# Substitutions in a minibinder for 4a-hydroxytetrahydrobiopterin dehydratase

The target is 4a-hydroxytetrahydrobiopterin dehydratase from Microbotryomycetes.

Target sequence: MSWCAARRSICWGRGFLGYRMASSSSSSSASPSAPTLRNTPASSTDLAPLLEQGWSLTARASSPHNKLRREFLFKDFSQAFGFMTRTALSAEKLNHHPEWSNVYNKVTVELTTHDRGSSLTGLDVRLATRIGQYAQETGAS

Starting binder: MTIRVRAPSGAATAAVYDENDRLLARRRARRGETVTLNVDTPSRFIRLVVRMPDDEVTIIMPAKGPPANIEIQ

Predicted starting complex, target first:
Amino acid sequence: MSWCAARRSICWGRGFLGYRMASSSSSSSASPSAPTLRNTPASSTDLAPLLEQGWSLTARASSPHNKLRREFLFKDFSQAFGFMTRTALSAEKLNHHPEWSNVYNKVTVELTTHDRGSSLTGLDVRLATRIGQYAQETGAS
Amino acid sequence: MTIRVRAPSGAATAAVYDENDRLLARRRARRGETVTLNVDTPSRFIRLVVRMPDDEVTIIMPAKGPPANIEIQ
């Protein structure tokens, strides 16, 4: 069975894990560069592990943008700031930056690729993967 | 799984569906009220739909995990 949300829709079932994105049939085992990643729509294969790790996929009727979103809780501010510092360095290296906020030991991160119709791309997947790794290494819950 | 939803700007209806479009929980939130939805499902993912007079937010998230705190601006 499947389900769909209205306009700029996300569909469950075959649609959700496919994300209703056309997957590129060409693929490579090499790690692509940032410009290639920006041109690569995120596939359901890329997104499912992120969702299982605690990312959520958010869509608003008032916004054309799909976003990956995740909240992280750390022991204290020092650990949260260390996590943000590592994230910032990776974001700058990719030239792809999160929309995020921090309140004491909580960090909220949102990712999207604005100049690709604010869809999700390989940049969002790569950065979300790195962020998740840093959070785990820093003891986030 | 516990989901807390708050819509500061106005009234909202929050509904949670499983992967088969079955309604798992529904609550109405008054402006600024935090409502709690508790769901238990074998599905891997759930779909939270928050309807407000002028907007609708859809969130797809794991069906299991720590409590989710959703604030809709």

All structures and binding effects described here are computed, not measured.

## Asp21→Trp/Asn69→Arg

In the starting binder, the initial baseline, loop residue Asp21 grazes target Ser2 and Trp3, while strand residue Asn69 grazes target Glu71. Predicted binding is impaired in this double mutant, which is set aside. Trp21 rests against target Gly18, Arg69 finds no lasting partner, and the binder shifts, parting its Phe45 from target Glu52. The bulky indole may drive the shift, but neither substitution is tested alone.

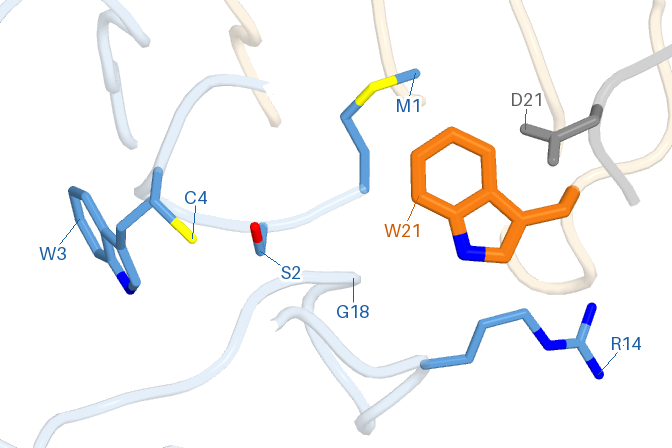
Asp21→Trp, with the old side chain gray, the new one orange, and target residues including Ser2, Trp3 and Gly18 blue. These views use one predicted model apiece and draw its polar contacts as dashes; only those that persist from model to model count as bonds in the text.

## Phe45→Leu

Binder Phe45, in strand 5, lies against target Trp12, Phe16, Leu51 and Glu52. With leucine here, the computed hold is tighter, and this mutant becomes the baseline. Leu45 keeps only target Phe16 and Leu51. Both suit an aliphatic side chain, but the reduced contact does not explain the gain.

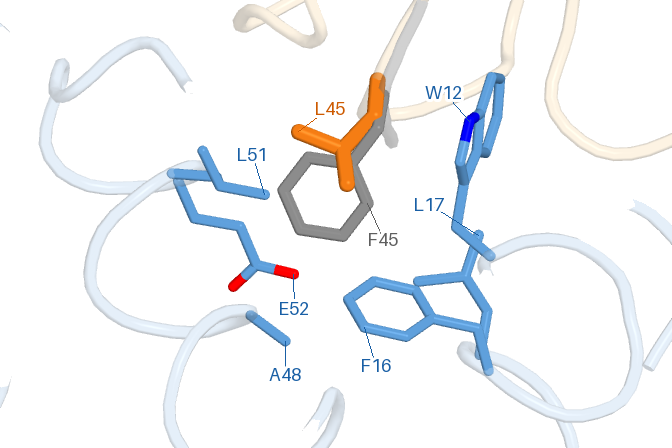
Phe45→Leu beside target Trp12, Phe16, Leu51 and Glu52.

## Glu19→Asp/Ile59→Thr

The binder's loop residue Glu19 touches target Trp12, and its Ile59, in strand 6, touches target Thr58. Should these substitutions be adopted, the target is expected to be held more weakly, so the baseline stands. Asp19 only brushes target Arg14, Thr59 hydrogen-bonds to target Thr58, and binder Asp55 loses its bond to the target's Ala61 backbone. The new hydrogen bond may not repay the lost packing.

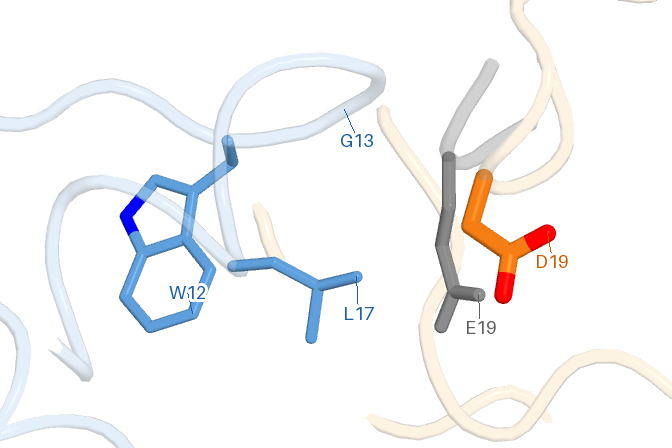
Glu19→Asp near target Trp12, Gly13 and Leu17.

## Ala11→Pro

Consider proline in place of binder Ala11, a strand 2 residue with no persistent target contact. It tends to leave modelled binding alone and is not retained. Pro11 is equally uninvolved, which probably explains the result.

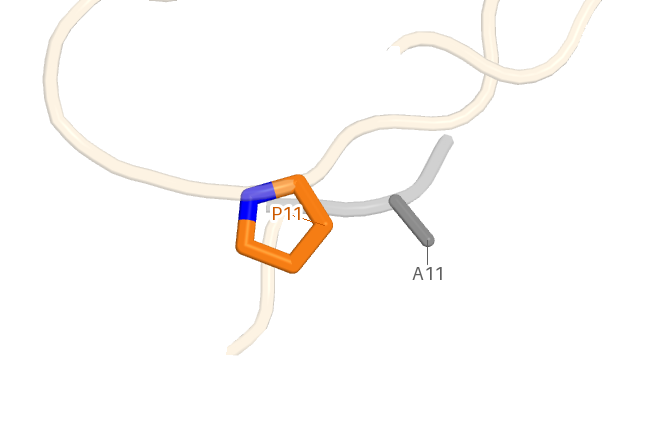
Ala11→Pro, with no target residue close enough to draw.

## Glu19→Asp

Binder Glu19, which touches target Trp12, is now shortened on its own. Of the baseline and this mutant, neither is clearly the better predicted binder, so glutamate stays. Asp19 settles against target Arg8. Because this substitution is tolerated, Ile59→Thr is the likelier cause of the earlier pair's loss.

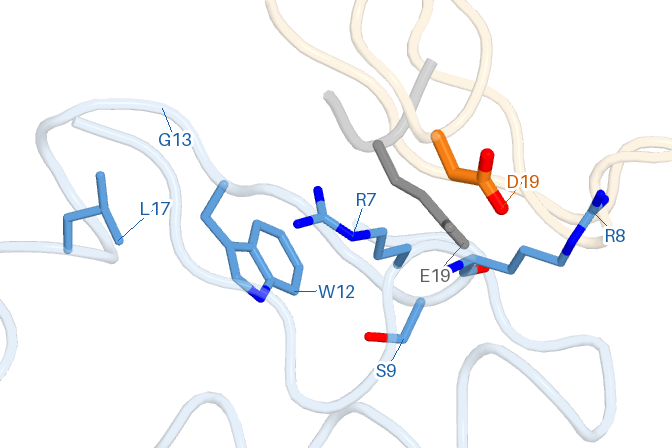
Glu19→Asp near target Arg7, Arg8 and Trp12.

## Arg47→Leu

Binder Arg47, in strand 5, lies against target Trp3 and Trp12. With leucine, computed binding stays about level, and the baseline is kept. Leu47 touches target Trp3 and Arg7. Binder Asp18 and Glu19 also engage that tryptophan, and binder Asp21 forms a salt bridge with that arginine. These gains may offset the lost contact with target Trp12.

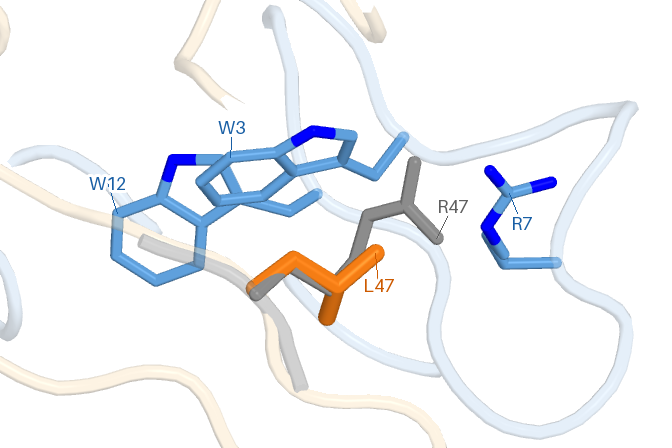
Arg47→Leu with target Trp3, Arg7 and Trp12.

## Pro62→Ala

Binder Pro62, in strand 6, rests on target Gly54. In predicted binding, the alanine mutant is improved, and it becomes the baseline, carrying Leu45 along. Ala62 only skims target Leu51, so added packing is an unlikely explanation. Proline restricts the backbone and lacks an amide hydrogen; removing it may let this strand lie more comfortably along the target.

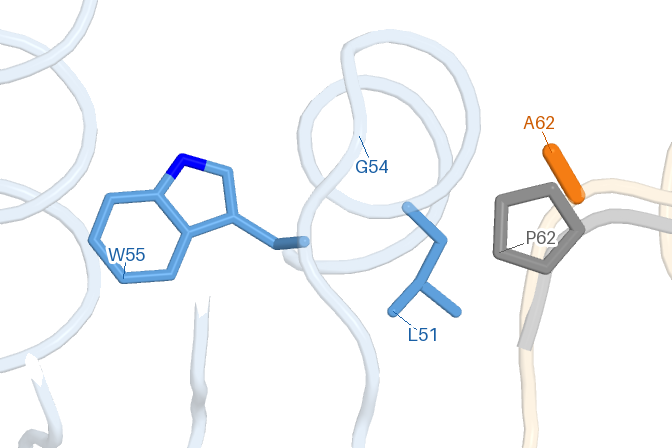
Pro62→Ala beside target Leu51, Gly54 and Trp55.

## Thr58→Val

Binder Thr58, in strand 6, shares a backbone hydrogen bond with target Ala59. Valine makes the modelled hold neither appreciably tighter nor looser and is not kept. Val58 preserves the bond and adds contact with target Trp3. Both residues are β-branched and favor strands, so they probably support the pairing similarly.

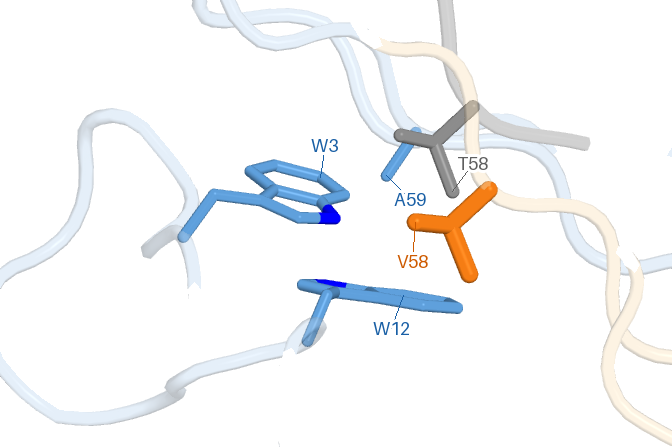
Thr58→Val with target Trp3, Trp12 and Ala59.

## Asn20→Tyr

Asn20, in a binder loop, has no stable target partner. Should tyrosine replace it, the target is predicted to be held about equally tightly, so asparagine remains. Tyr20 merely grazes target Gly15, apparently burying too little surface to matter.

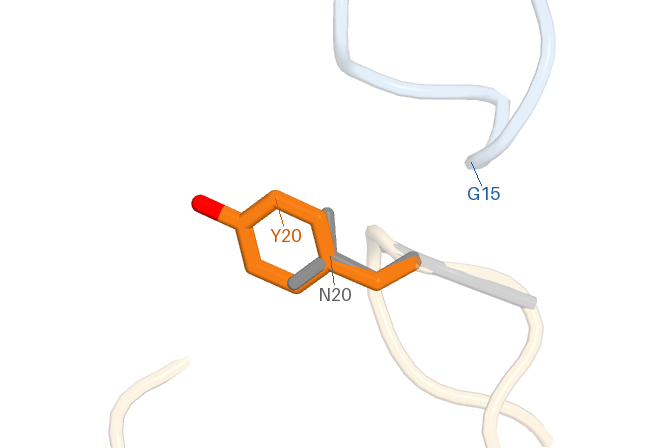
Asn20→Tyr near target Gly15.

## Ile59→Leu/Ile60→Ser

Consider replacing neighbors in binder strand 6. Ile59 touches target Thr58, while Ile60 nestles against target Trp3, Trp12 and Leu57 and pairs with the Leu57 backbone. Computed binding worsens greatly, and the mutant is discarded.

Ser60 keeps the backbone bond but none of the packing, Leu59 only brushes target Leu57 and Thr58, and binder Arg47 loses target Trp3. A small polar serine probably leaves the hydrophobic patch uncovered, although Leu59 may contribute to the loss.

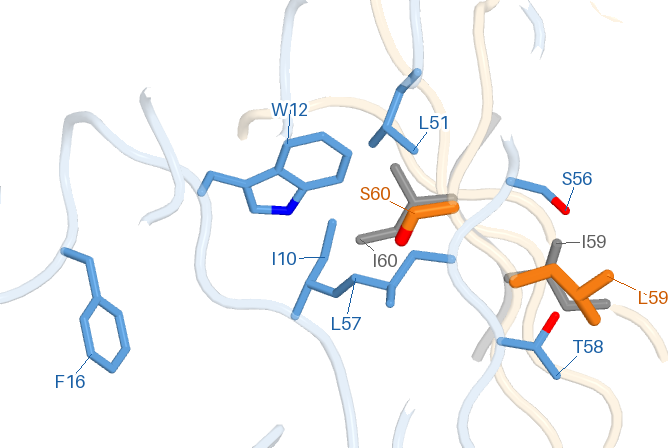
Ile59→Leu/Ile60→Ser facing target Trp12, Phe16, Leu57 and Thr58.

## Ile60→Glu/Ala62→Pro

Binder Ile60 covers target Trp3, Trp12 and Leu57, and binder Ala62 skims target Leu51. Of the baseline and this mutant, the baseline is by far the better predicted binder and is retained. The mutant cannot be placed reliably, so its contacts are unknown. Earlier designs accommodate Pro62, which points to the cost of burying glutamate's charge as the main problem.

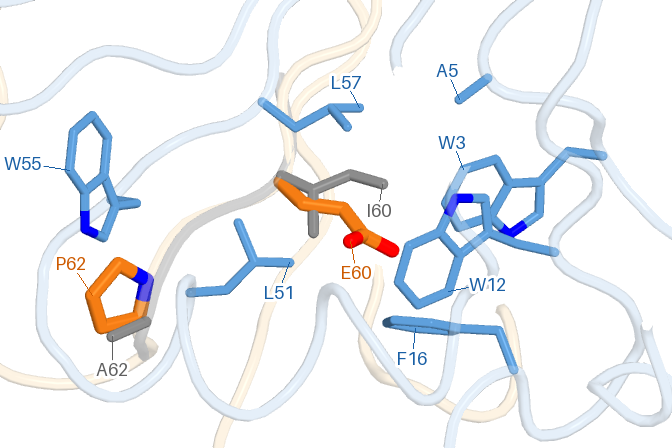
Ile60→Glu/Ala62→Pro laid onto the baseline pose, near target Trp3, Trp12, Leu51 and Leu57.

## Asp55→Lys/Ile60→Leu

In binder strand 6, Asp55 forms a salt bridge with target Arg60 and hydrogen bonds with target Ala61 and Ser62, while Ile60 covers the hydrophobic patch. With both replaced, predicted binding goes down sharply, and the baseline stands.

Lys55 has no lasting contact, the binder shifts, and its Arg47 leaves target Trp3. Leu60 keeps the backbone bond and touches target Ile10, Trp12, Leu51 and Leu57. Charge reversal beside target Arg60 thus seems the likelier cause, though the substitutions are not separated.

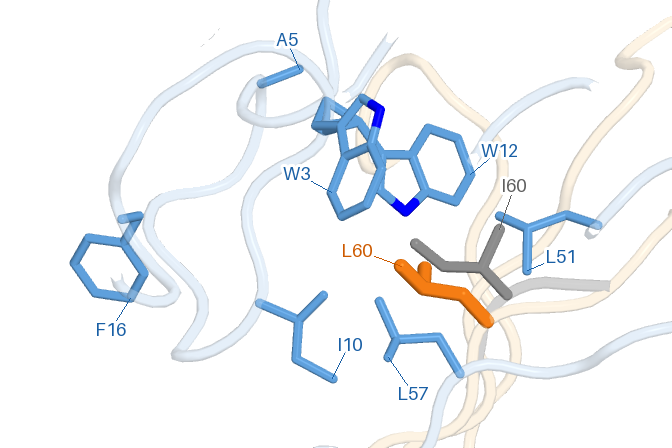
Ile60→Leu among target Ile10, Trp12, Leu51 and Leu57.

## Val57→Gln

Binder Val57, in strand 6, leans on target Arg60. Modelled binding is impaired in the glutamine mutant, so valine stays. Gln57 keeps that contact and adds a hydrogen bond to it, while binder Ile60 trades target Trp3 for Phe16. An exposed hydrogen bond competes with water and may not compensate for losing valine's strand preference.

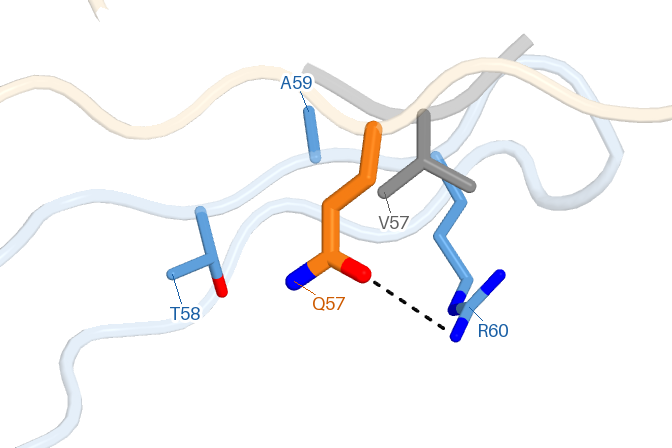
Val57→Gln beside target Thr58, Ala59 and Arg60.

## Glu56→Gly

Binder Glu56, in strand 6, pairs its backbone with that of target Ala61. With glycine, the expected hold is far looser, and the mutant is dropped. No dependable bound arrangement emerges. Glycine could form the same bond, but its flexibility probably destabilizes the strand that presents it.

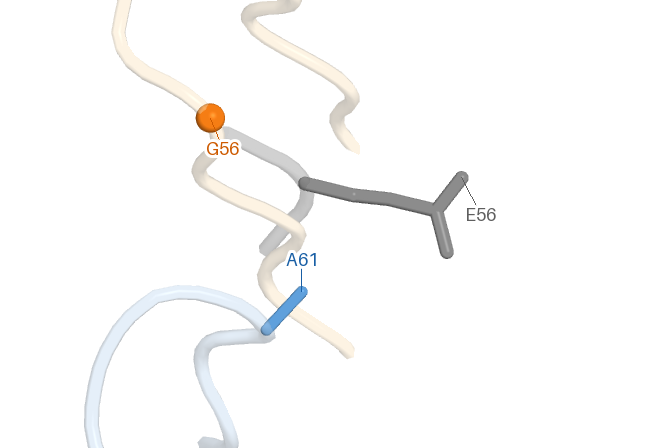
Glu56→Gly laid onto the baseline pose, beside target Ala61.

## Ala7→Pro/Leu45→Phe

The binder's loop residue Ala7 makes no sustained contact, and its Leu45 touches target Phe16 and Leu51. With both substitutions, the target is predicted to be held more tightly, so this mutant becomes the baseline.

Pro7 remains uninvolved, Phe45 reaches target Trp12, Ala48, Leu51 and Glu52, and binder Ile59 eases away from target Thr58. Since leucine is preferred in the earlier comparison, phenylalanine is not simply superior. Ala62 may alter how the ring fits, or Pro7 may stiffen its loop.

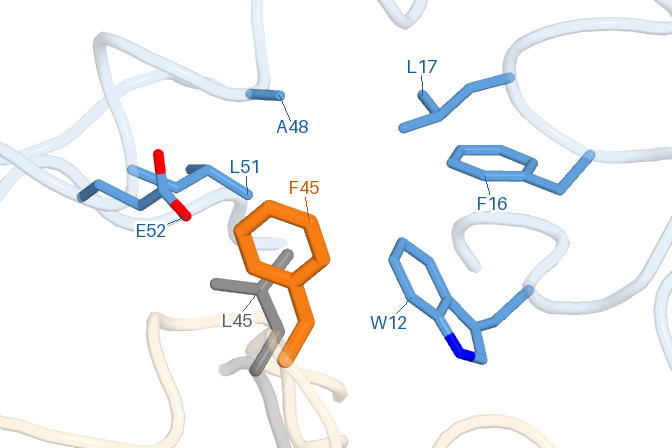
Leu45→Phe beside target Trp12, Ala48, Leu51 and Glu52.

## Asp55→Asn/Met61→His

Consider replacing Asp55, which bonds to target Arg60, Ala61 and Ser62, together with Met61, which grazes target Ser56 from the same binder strand. Computed binding worsens greatly, and neither substitution is kept. Asn55 still hydrogen-bonds to target Ser62 but loses the salt bridge and the Ala61 bond. His61 rests on target Ser56, and binder Ile59 regains target Thr58. The missing negative charge is the likeliest cause, though His61 cannot be excluded.

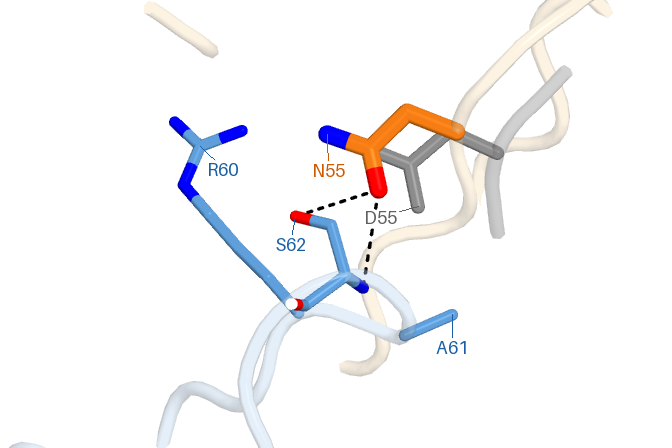
Asp55→Asn with target Arg60, Ala61 and Ser62.

## Gly10→Gln

Gly10, in a binder loop, has no regular target contact. Neither the baseline nor the glutamine mutant emerges as the better predicted binder, so glycine stays. Gln10 also finds no partner, presumably lying too far from the interface.

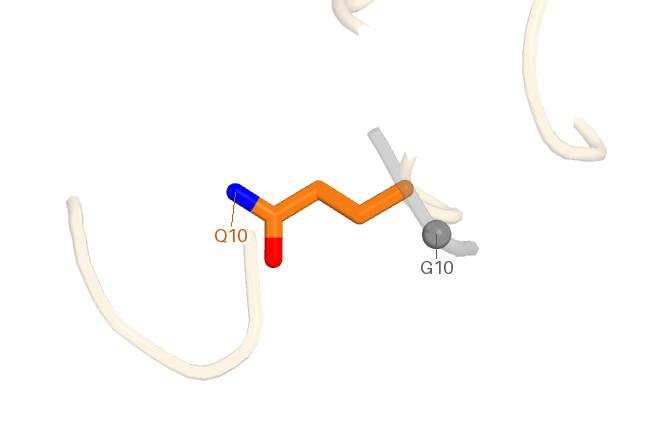
Gly10→Gln, with no target residue near enough to show.

## Ile59→Phe/Met61→Val

In binder strand 6, Ile59 now only brushes target Ser56, Leu57 and Thr58, and Met61 grazes target Ser56. Modelled binding goes down with this pair, and the baseline stands. Phe59 and Val61 settle against target Thr58 and Ser56, respectively. Binder Thr58 gains a backbone hydrogen bond to target Thr58, and binder Pro66 meets target Gln53 and Gly54. These added contacts do not explain the decline.

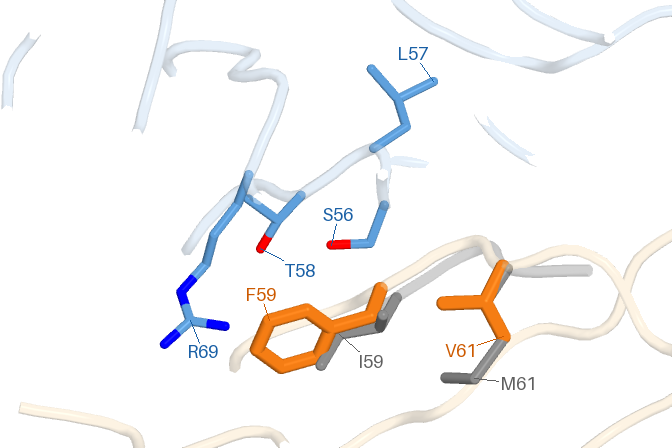
Ile59→Phe/Met61→Val near target Ser56, Leu57, Thr58 and Arg69.

## The resulting design

The best design overall is Ala7→Pro/Pro62→Ala, with position 45 back at phenylalanine. It is predicted to bind far better than the start, and its interface is modelled with confidence.

Final binder: MTIRVRPPSGAATAAVYDENDRLLARRRARRGETVTLNVDTPSRFIRLVVRMPDDEVTIIMAAKGPPANIEIQ

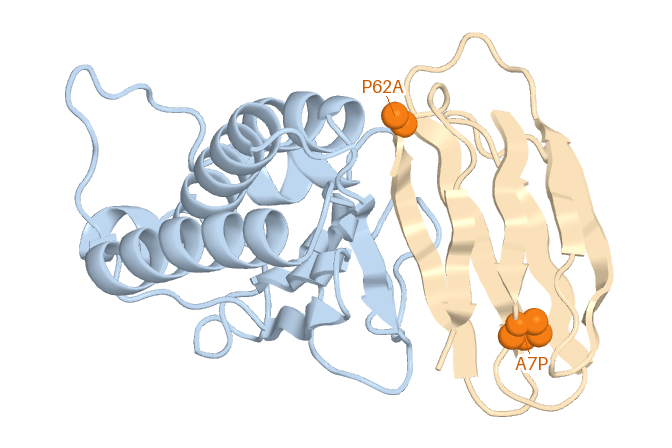
The final complex, with the target pale blue, the binder pale orange, and the Ala7→Pro/Pro62→Ala side chains as orange spheres.

## What the target wants from a binder

The predictions favor a well-ordered binder strand whose residues 56, 58 and 60 pair with the backbones of target Ala61, Ala59 and Leu57. Two side chains appear to anchor it, although both are changed only in double mutants: a negatively charged Asp55 facing target Arg60, and a hydrophobic Ile60 against target Trp12 and Leu57. Along this binder strand, the models prefer Val57, Ile59 and Ala62, and accept threonine or valine at 58.

Nearby, they favor a hydrophobic binder residue 45 against target Leu51, with leucine or phenylalanine serving in different backgrounds. Binder Arg44 forms a salt bridge with target Glu52 but is untested, and binder Arg47 can give way to leucine.

In the binder, the predictions argue against glycine at 56, glutamine at 57 and proline at 62, and probably against losing the charge at 55 or placing polar residues at 59 or 60. Extra contacts alone are no assurance of tighter predicted binding.